# Side-chain swaps in a minibinder against HscB

Target, the Fe-S protein assembly co-chaperone HscB from Buchnera aphidicola: MNYFQLFNLPEKFLIDQKLLVKNFYDLQKKFHPDLFILDTPLIQQKALKQSILINNAFQTLKNPYHRAEYLLNLNNIDLNDKKFKLNDNNFFKKYLNLCENFNKIKLMSLSKNKLIIFNKNIIMIKIKQYNEKIAIELENKKWLYANYTIQKIYYFIKLQKNIEKEIRANNIY

Starting binder, 64 residues: SDEEEEDLDDLRKIIAKIAKDGPEKLTDDDIERLAELIEKFFKNPTEESEALFKRLSELWDKSQ

The site was a helical surface where the target's hydrophobic F118, I122 and I125 lay among lysines, including K104, K114, K126 and K128. The binder met it with its second and third helices and the loop around its P23. All structures and binding outcomes here were computed, not measured.

## Design 1: D30->E

Variant D30->E was predicted to preserve affinity. Neither acid made a lasting target contact from this spot on the binder's second helix, and the baseline (the best design so far) stayed unchanged.

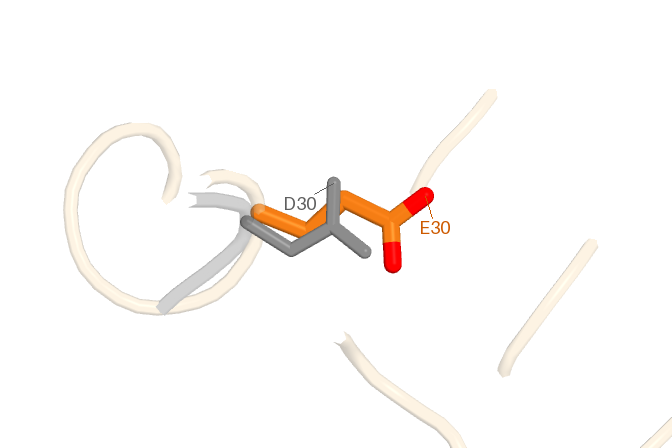
D30->E, with no target residue near enough to draw; close-ups show old side chains in gray, new ones in orange and target residues in blue. Only one of the repeated predictions is pictured each time, with dashes for its possible hydrogen bonds; the text follows the consensus of the predictions, so the two can differ.

## Design 2: I31->F

The binder was changed by I31->F, and predicted binding suffered. Isoleucine had rested against target K126. The phenylalanine variant could not be docked reliably, leaving the cause unclear, and was dropped.

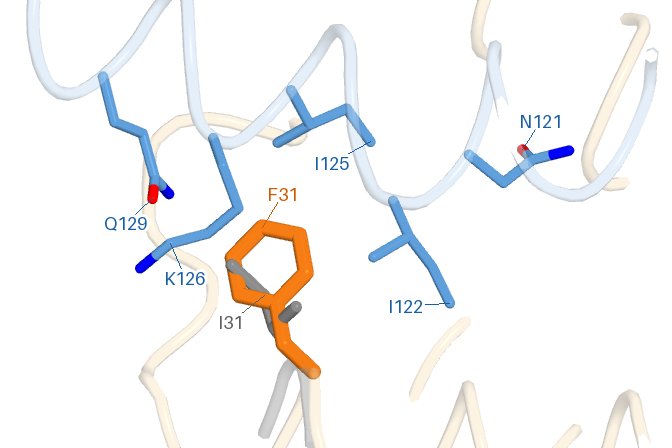
I31->F beside target N121, I122, I125, K126 and Q129.

## Design 3: L56->V

Against the target, the L56->V variant was computed to perform worse than the baseline. Leucine on the third helix had touched target F118. The shorter valine may have lacked the reach, but its complex was too uncertain to tell, and leucine stayed.

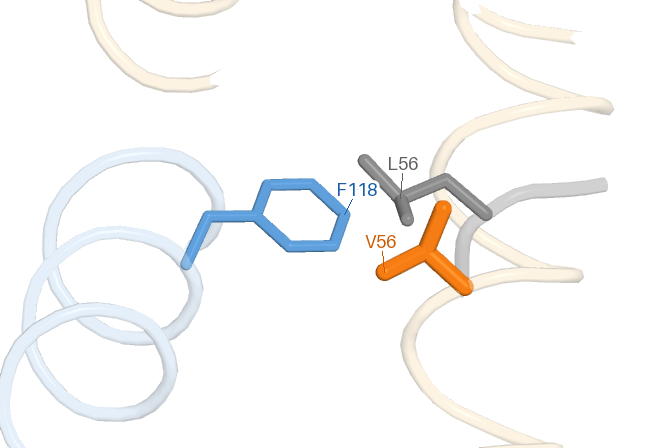
L56->V beside target F118.

## Design 4: E24->D

E24->D on the binder lowered predicted binding. The loop glutamate had formed a salt bridge with target K128 and a backbone hydrogen bond to target Q129. Aspartate, equally charged but shorter, gave no trustworthy model and was set aside.

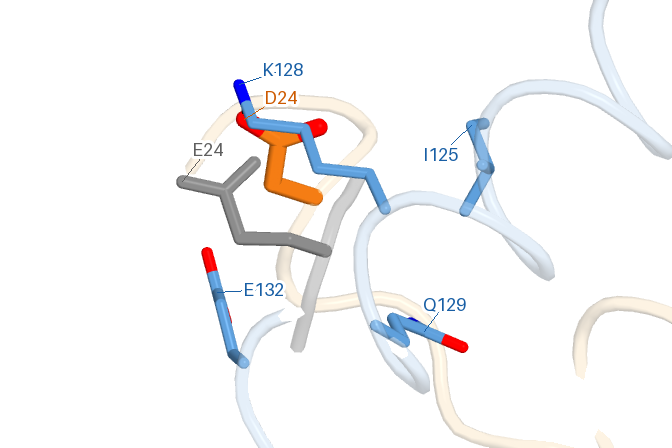
E24->D beside target I125, K128, Q129 and E132.

## Design 5: L34->N

Variant L34->N was predicted to enhance affinity and became the baseline. Both side chains lay against target I122, so the changes were elsewhere. Binder I31 and A35 joined them on I122, and binder P23 gained a backbone hydrogen bond to target Q129, while binder F42 left target S111, L115 and F118. The smaller, polar residue may have let the second helix settle differently.

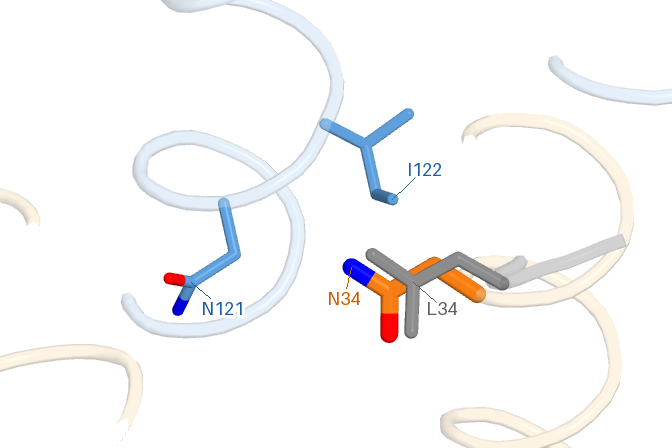
L34->N beside target N121 and I122.

## Design 6: L26->V and F42->E

The binder was changed by L26->V and F42->E, with no net effect on predicted binding. In the loop, valine kept the backbone bond to target Q129 but lost target I125. On the second helix, glutamate gave up phenylalanine's contacts with target I105 and I117, stayed against M108 and formed a salt bridge with K114. Charge pairing may have offset lost hydrophobic contact, though neither swap was isolated. Neither was kept.

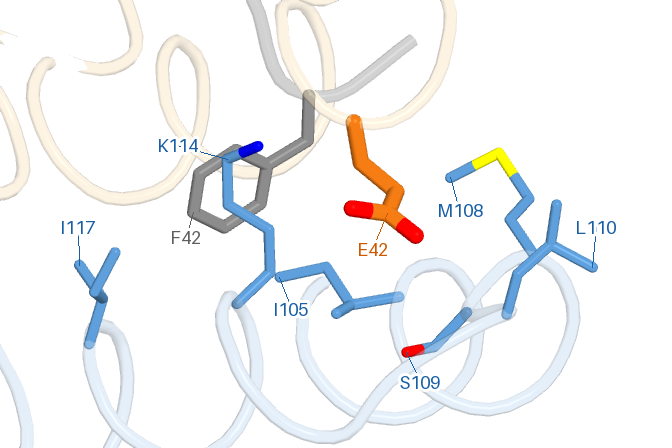
F42->E beside target I105, M108, S109, L110, K114 and I117.

## Design 7: E32->Y

Against the target, the E32->Y variant was predicted to perform far better, and it became the baseline. Glutamate on the second helix had touched only target K94, whereas tyrosine also reached L98. Binder E39 gained a hydrogen bond to target N101. The ring probably suited this patch because it could cover both a leucine and the nonpolar stem of a lysine.

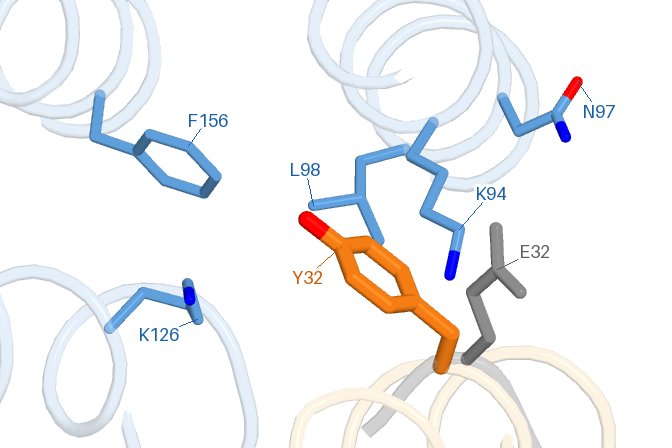
E32->Y beside target K94, N97, L98, K126 and F156.

## Design 8: S57->T

S57->T on the binder left predicted binding flat. Both residues only grazed target I117 from the third helix, so the added methyl group apparently found little to do. Serine stayed.

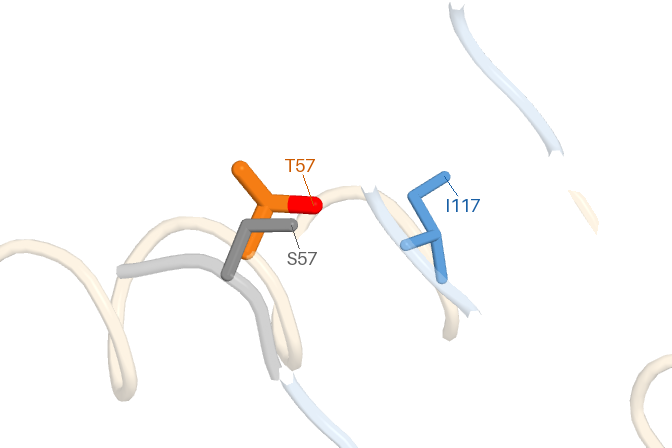
S57->T beside target I117.

## Design 9: K25->R

Variant K25->R was computed to preserve affinity. The loop lysine had brushed target Q129, and arginine held no persistent contact. Little was lost or gained, and the swap was not adopted.

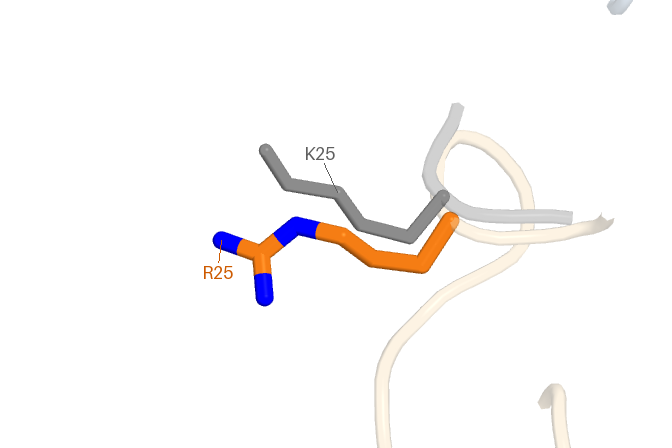
K25->R, with no target residue near enough to draw.

## Design 10: I31->F and W60->V

The binder was changed by I31->F and W60->V, and predicted binding improved, making this the baseline. Phenylalanine kept isoleucine's contacts with target I122 and K126 and added L98 and I125. On the third helix, valine retained tryptophan's contacts with target K120 and I125 but traded M124 for K128. Binder N34 gained a hydrogen bond to the backbone of target N121, and binder K25 a salt bridge to target E132.

I31->F alone had fared worse in the starting binder. Removing the bulky tryptophan may have made room near target I125, but positions 32 and 34 had also changed since then, so neither swap could be credited alone.

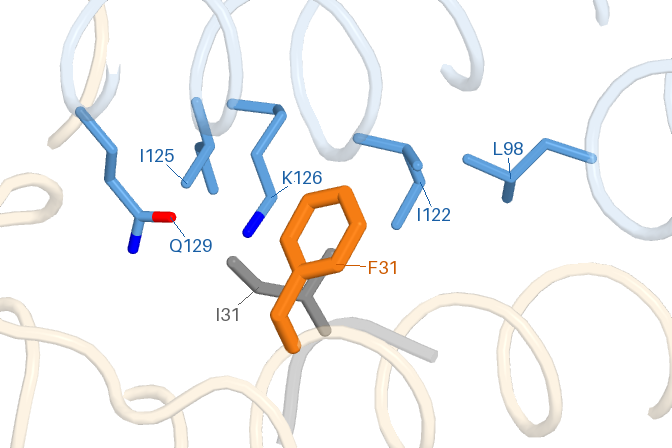
I31->F beside target L98, I122, I125, K126 and Q129.

## Design 11: F42->L and S57->T

Against the target, the variant with F42->L and S57->T was predicted to perform worse than the baseline. Leucine lost phenylalanine's contact with target M108, while threonine preserved the hydrogen bonds that serine now made to target N121. Binder N34 slipped off target I122, and binder I38 off I117 and F118. Looser packing may have been the cost, but it could not be pinned on either swap, and both were dropped.

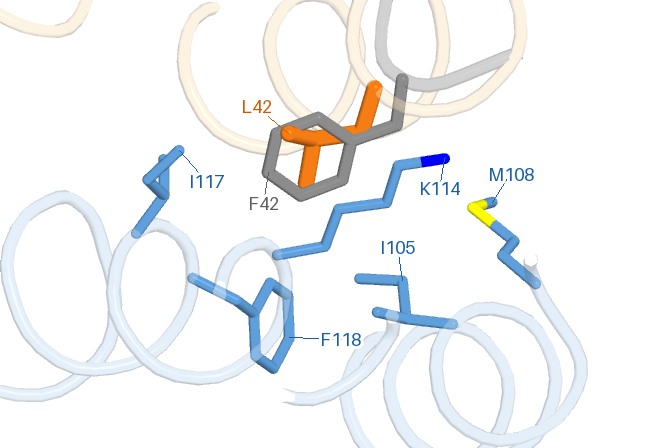
F42->L beside target I105, M108, K114, I117 and F118.

## Design 12: S63->L

S63->L on the binder reduced predicted binding and was discarded. Serine, near the C-terminus, had hydrogen-bonded to target K128, which leucine could do only through its backbone. The binder's K25 salt bridge and N34 hydrogen bond also disappeared. A hydroxyl probably suited the lysine's charged tip better than a hydrocarbon did.

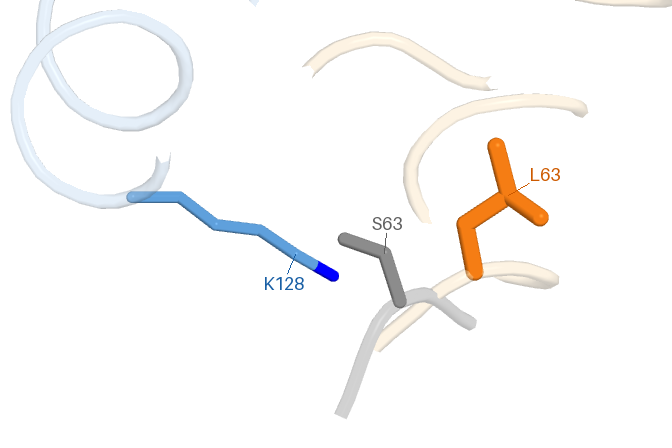
S63->L beside target K128.

## Design 13: E39->K

Variant E39->K was predicted to preserve affinity. Reversing the charge on the second helix removed a salt bridge with target K104, but lysine hydrogen-bonded to target N101, and binder E36 to target N97. These bonds may have compensated. Glutamate stayed.

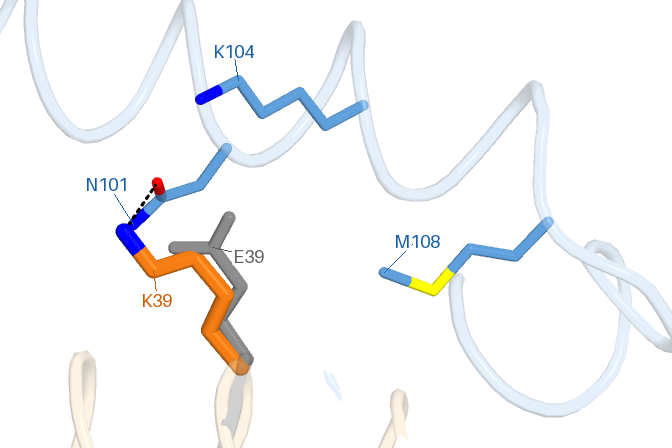
E39->K beside target N101, K104 and M108.

## Design 14: D30->E and F42->L

The binder was changed by D30->E and F42->L, with no net effect on computed binding. Position 30 again had no steady partner, and leucine again lost target M108 while holding I105, K114 and I117. That loss was thus unlikely to explain design 11 by itself. The baseline stood.

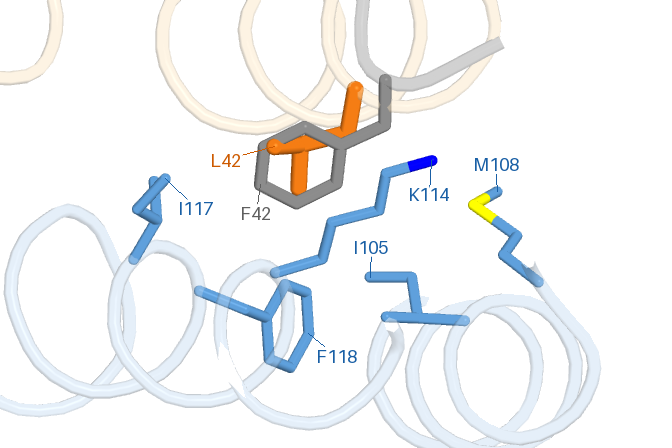
F42->L beside target I105, M108, K114, I117 and F118.

## Design 15: K62->A

Against the target, the K62->A variant was predicted to perform on par with the baseline. Neither residue engaged the target from the end of the third helix, and lysine was retained.

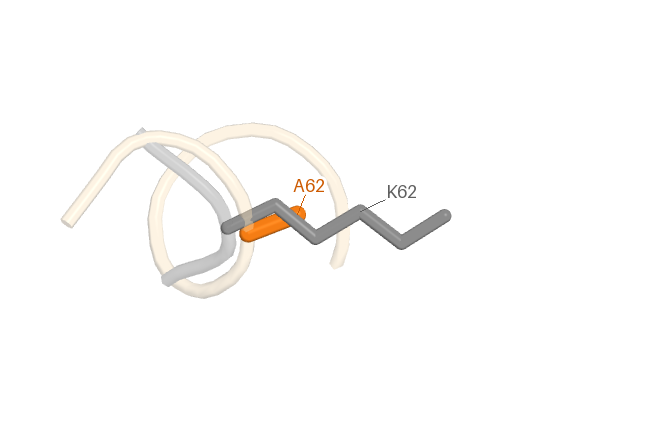
K62->A, with no target residue near enough to draw.

## Design 16: F42->K

F42->K on the binder sent predicted binding far below the baseline, and it was rejected. Phenylalanine had nestled among target I105, M108, K114 and I117, whereas the lysine variant yielded no dependable complex. Since leucine and glutamate had each been tolerated in a paired swap, repulsion from K114 was a likelier cause than loss of the ring alone.

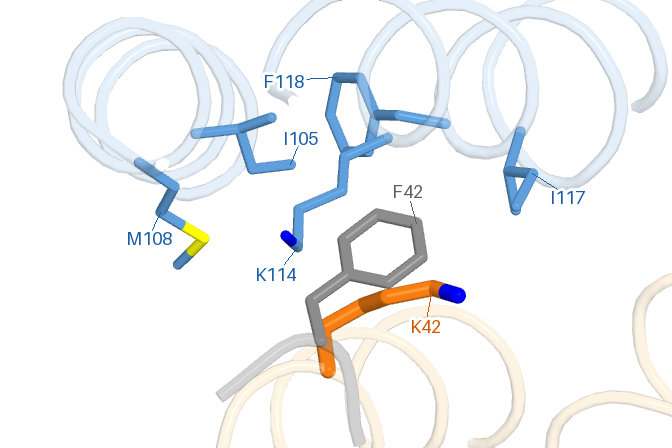
F42->K beside target I105, M108, K114, I117 and F118.

## Design 17: Y32->F

Variant Y32->F was predicted to lower affinity. Both rings touched target K94 and L98, but binder F31 lost target I125, and binder N34 lost its bond to target N121. The hydroxyl seemed to matter, although its direct contacts did not show why. Tyrosine stayed.

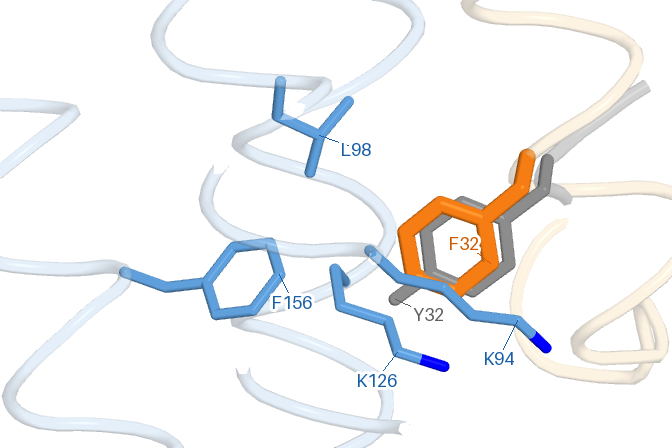
Y32->F beside target K94, L98, K126 and F156.

## Design 18: E24->D

The binder was changed by E24->D, and predicted binding held level. Glutamate had lain against target K128, Q129 and E132. Aspartate gained a salt bridge to K128 and a backbone bond to Q129 but sat close to the like-charged E132, which lost its pairing with binder K25. These effects may have cancelled. The swap, harmful in the starting binder, was neutral here and was not kept.

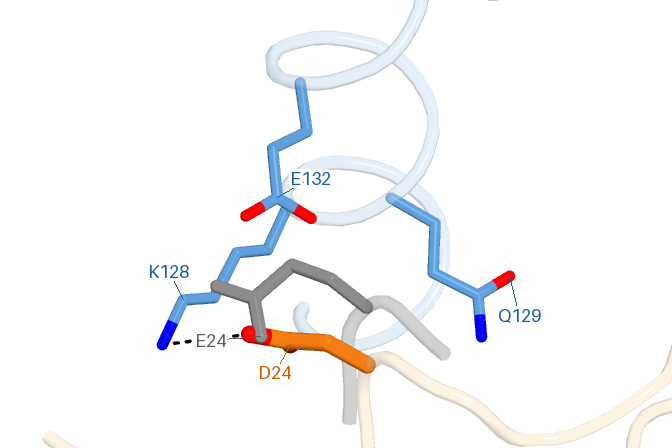
E24->D beside target K128, Q129 and E132.

## The resulting binder and what the target favored

Design 10 was the best overall, carrying L34->N, E32->Y, I31->F and W60->V. Its interface was modelled with confidence, and its predicted binding was far better than the starting binder's.

Final sequence: SDEEEEDLDDLRKIIAKIAKDGPEKLTDDDFYRNAELIEKFFKNPTEESEALFKRLSELVDKSQ

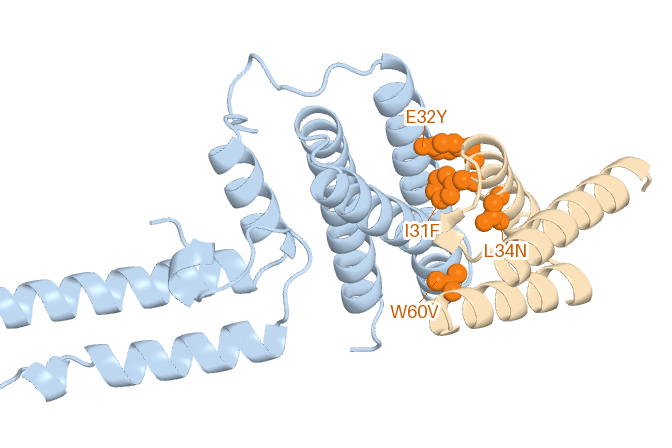
The final complex, with the target in pale blue, the binder in pale orange and side chains that differ from the start as orange spheres.

The predictions favored an interface carried by the binder's second helix. Position 32 did best as tyrosine over target K94 and L98, ahead of glutamate or phenylalanine. Position 34 favored asparagine over leucine beside target N121 and I122. Phenylalanine at 31 spanned target L98, I122 and I125, but was favored only in a later baseline and together with valine at 60. Binder I38 and F42 covered the hydrophobic stretch around target I117.

Around this core, the models favored a hydrogen-bonding serine at binder position 63 for target K128, and paired binder D28 and D61 with target K126 and K120. Swaps at binder positions 25, 30, 39 and 62 made little difference. The predictions argued most strongly against lysine at 42, next to target K114, and also against leucine at 63 and, in the starting binder, valine at 56. Outcomes at positions 24 and 31 differed between backgrounds, so a swap was best judged in the binder that would carry it.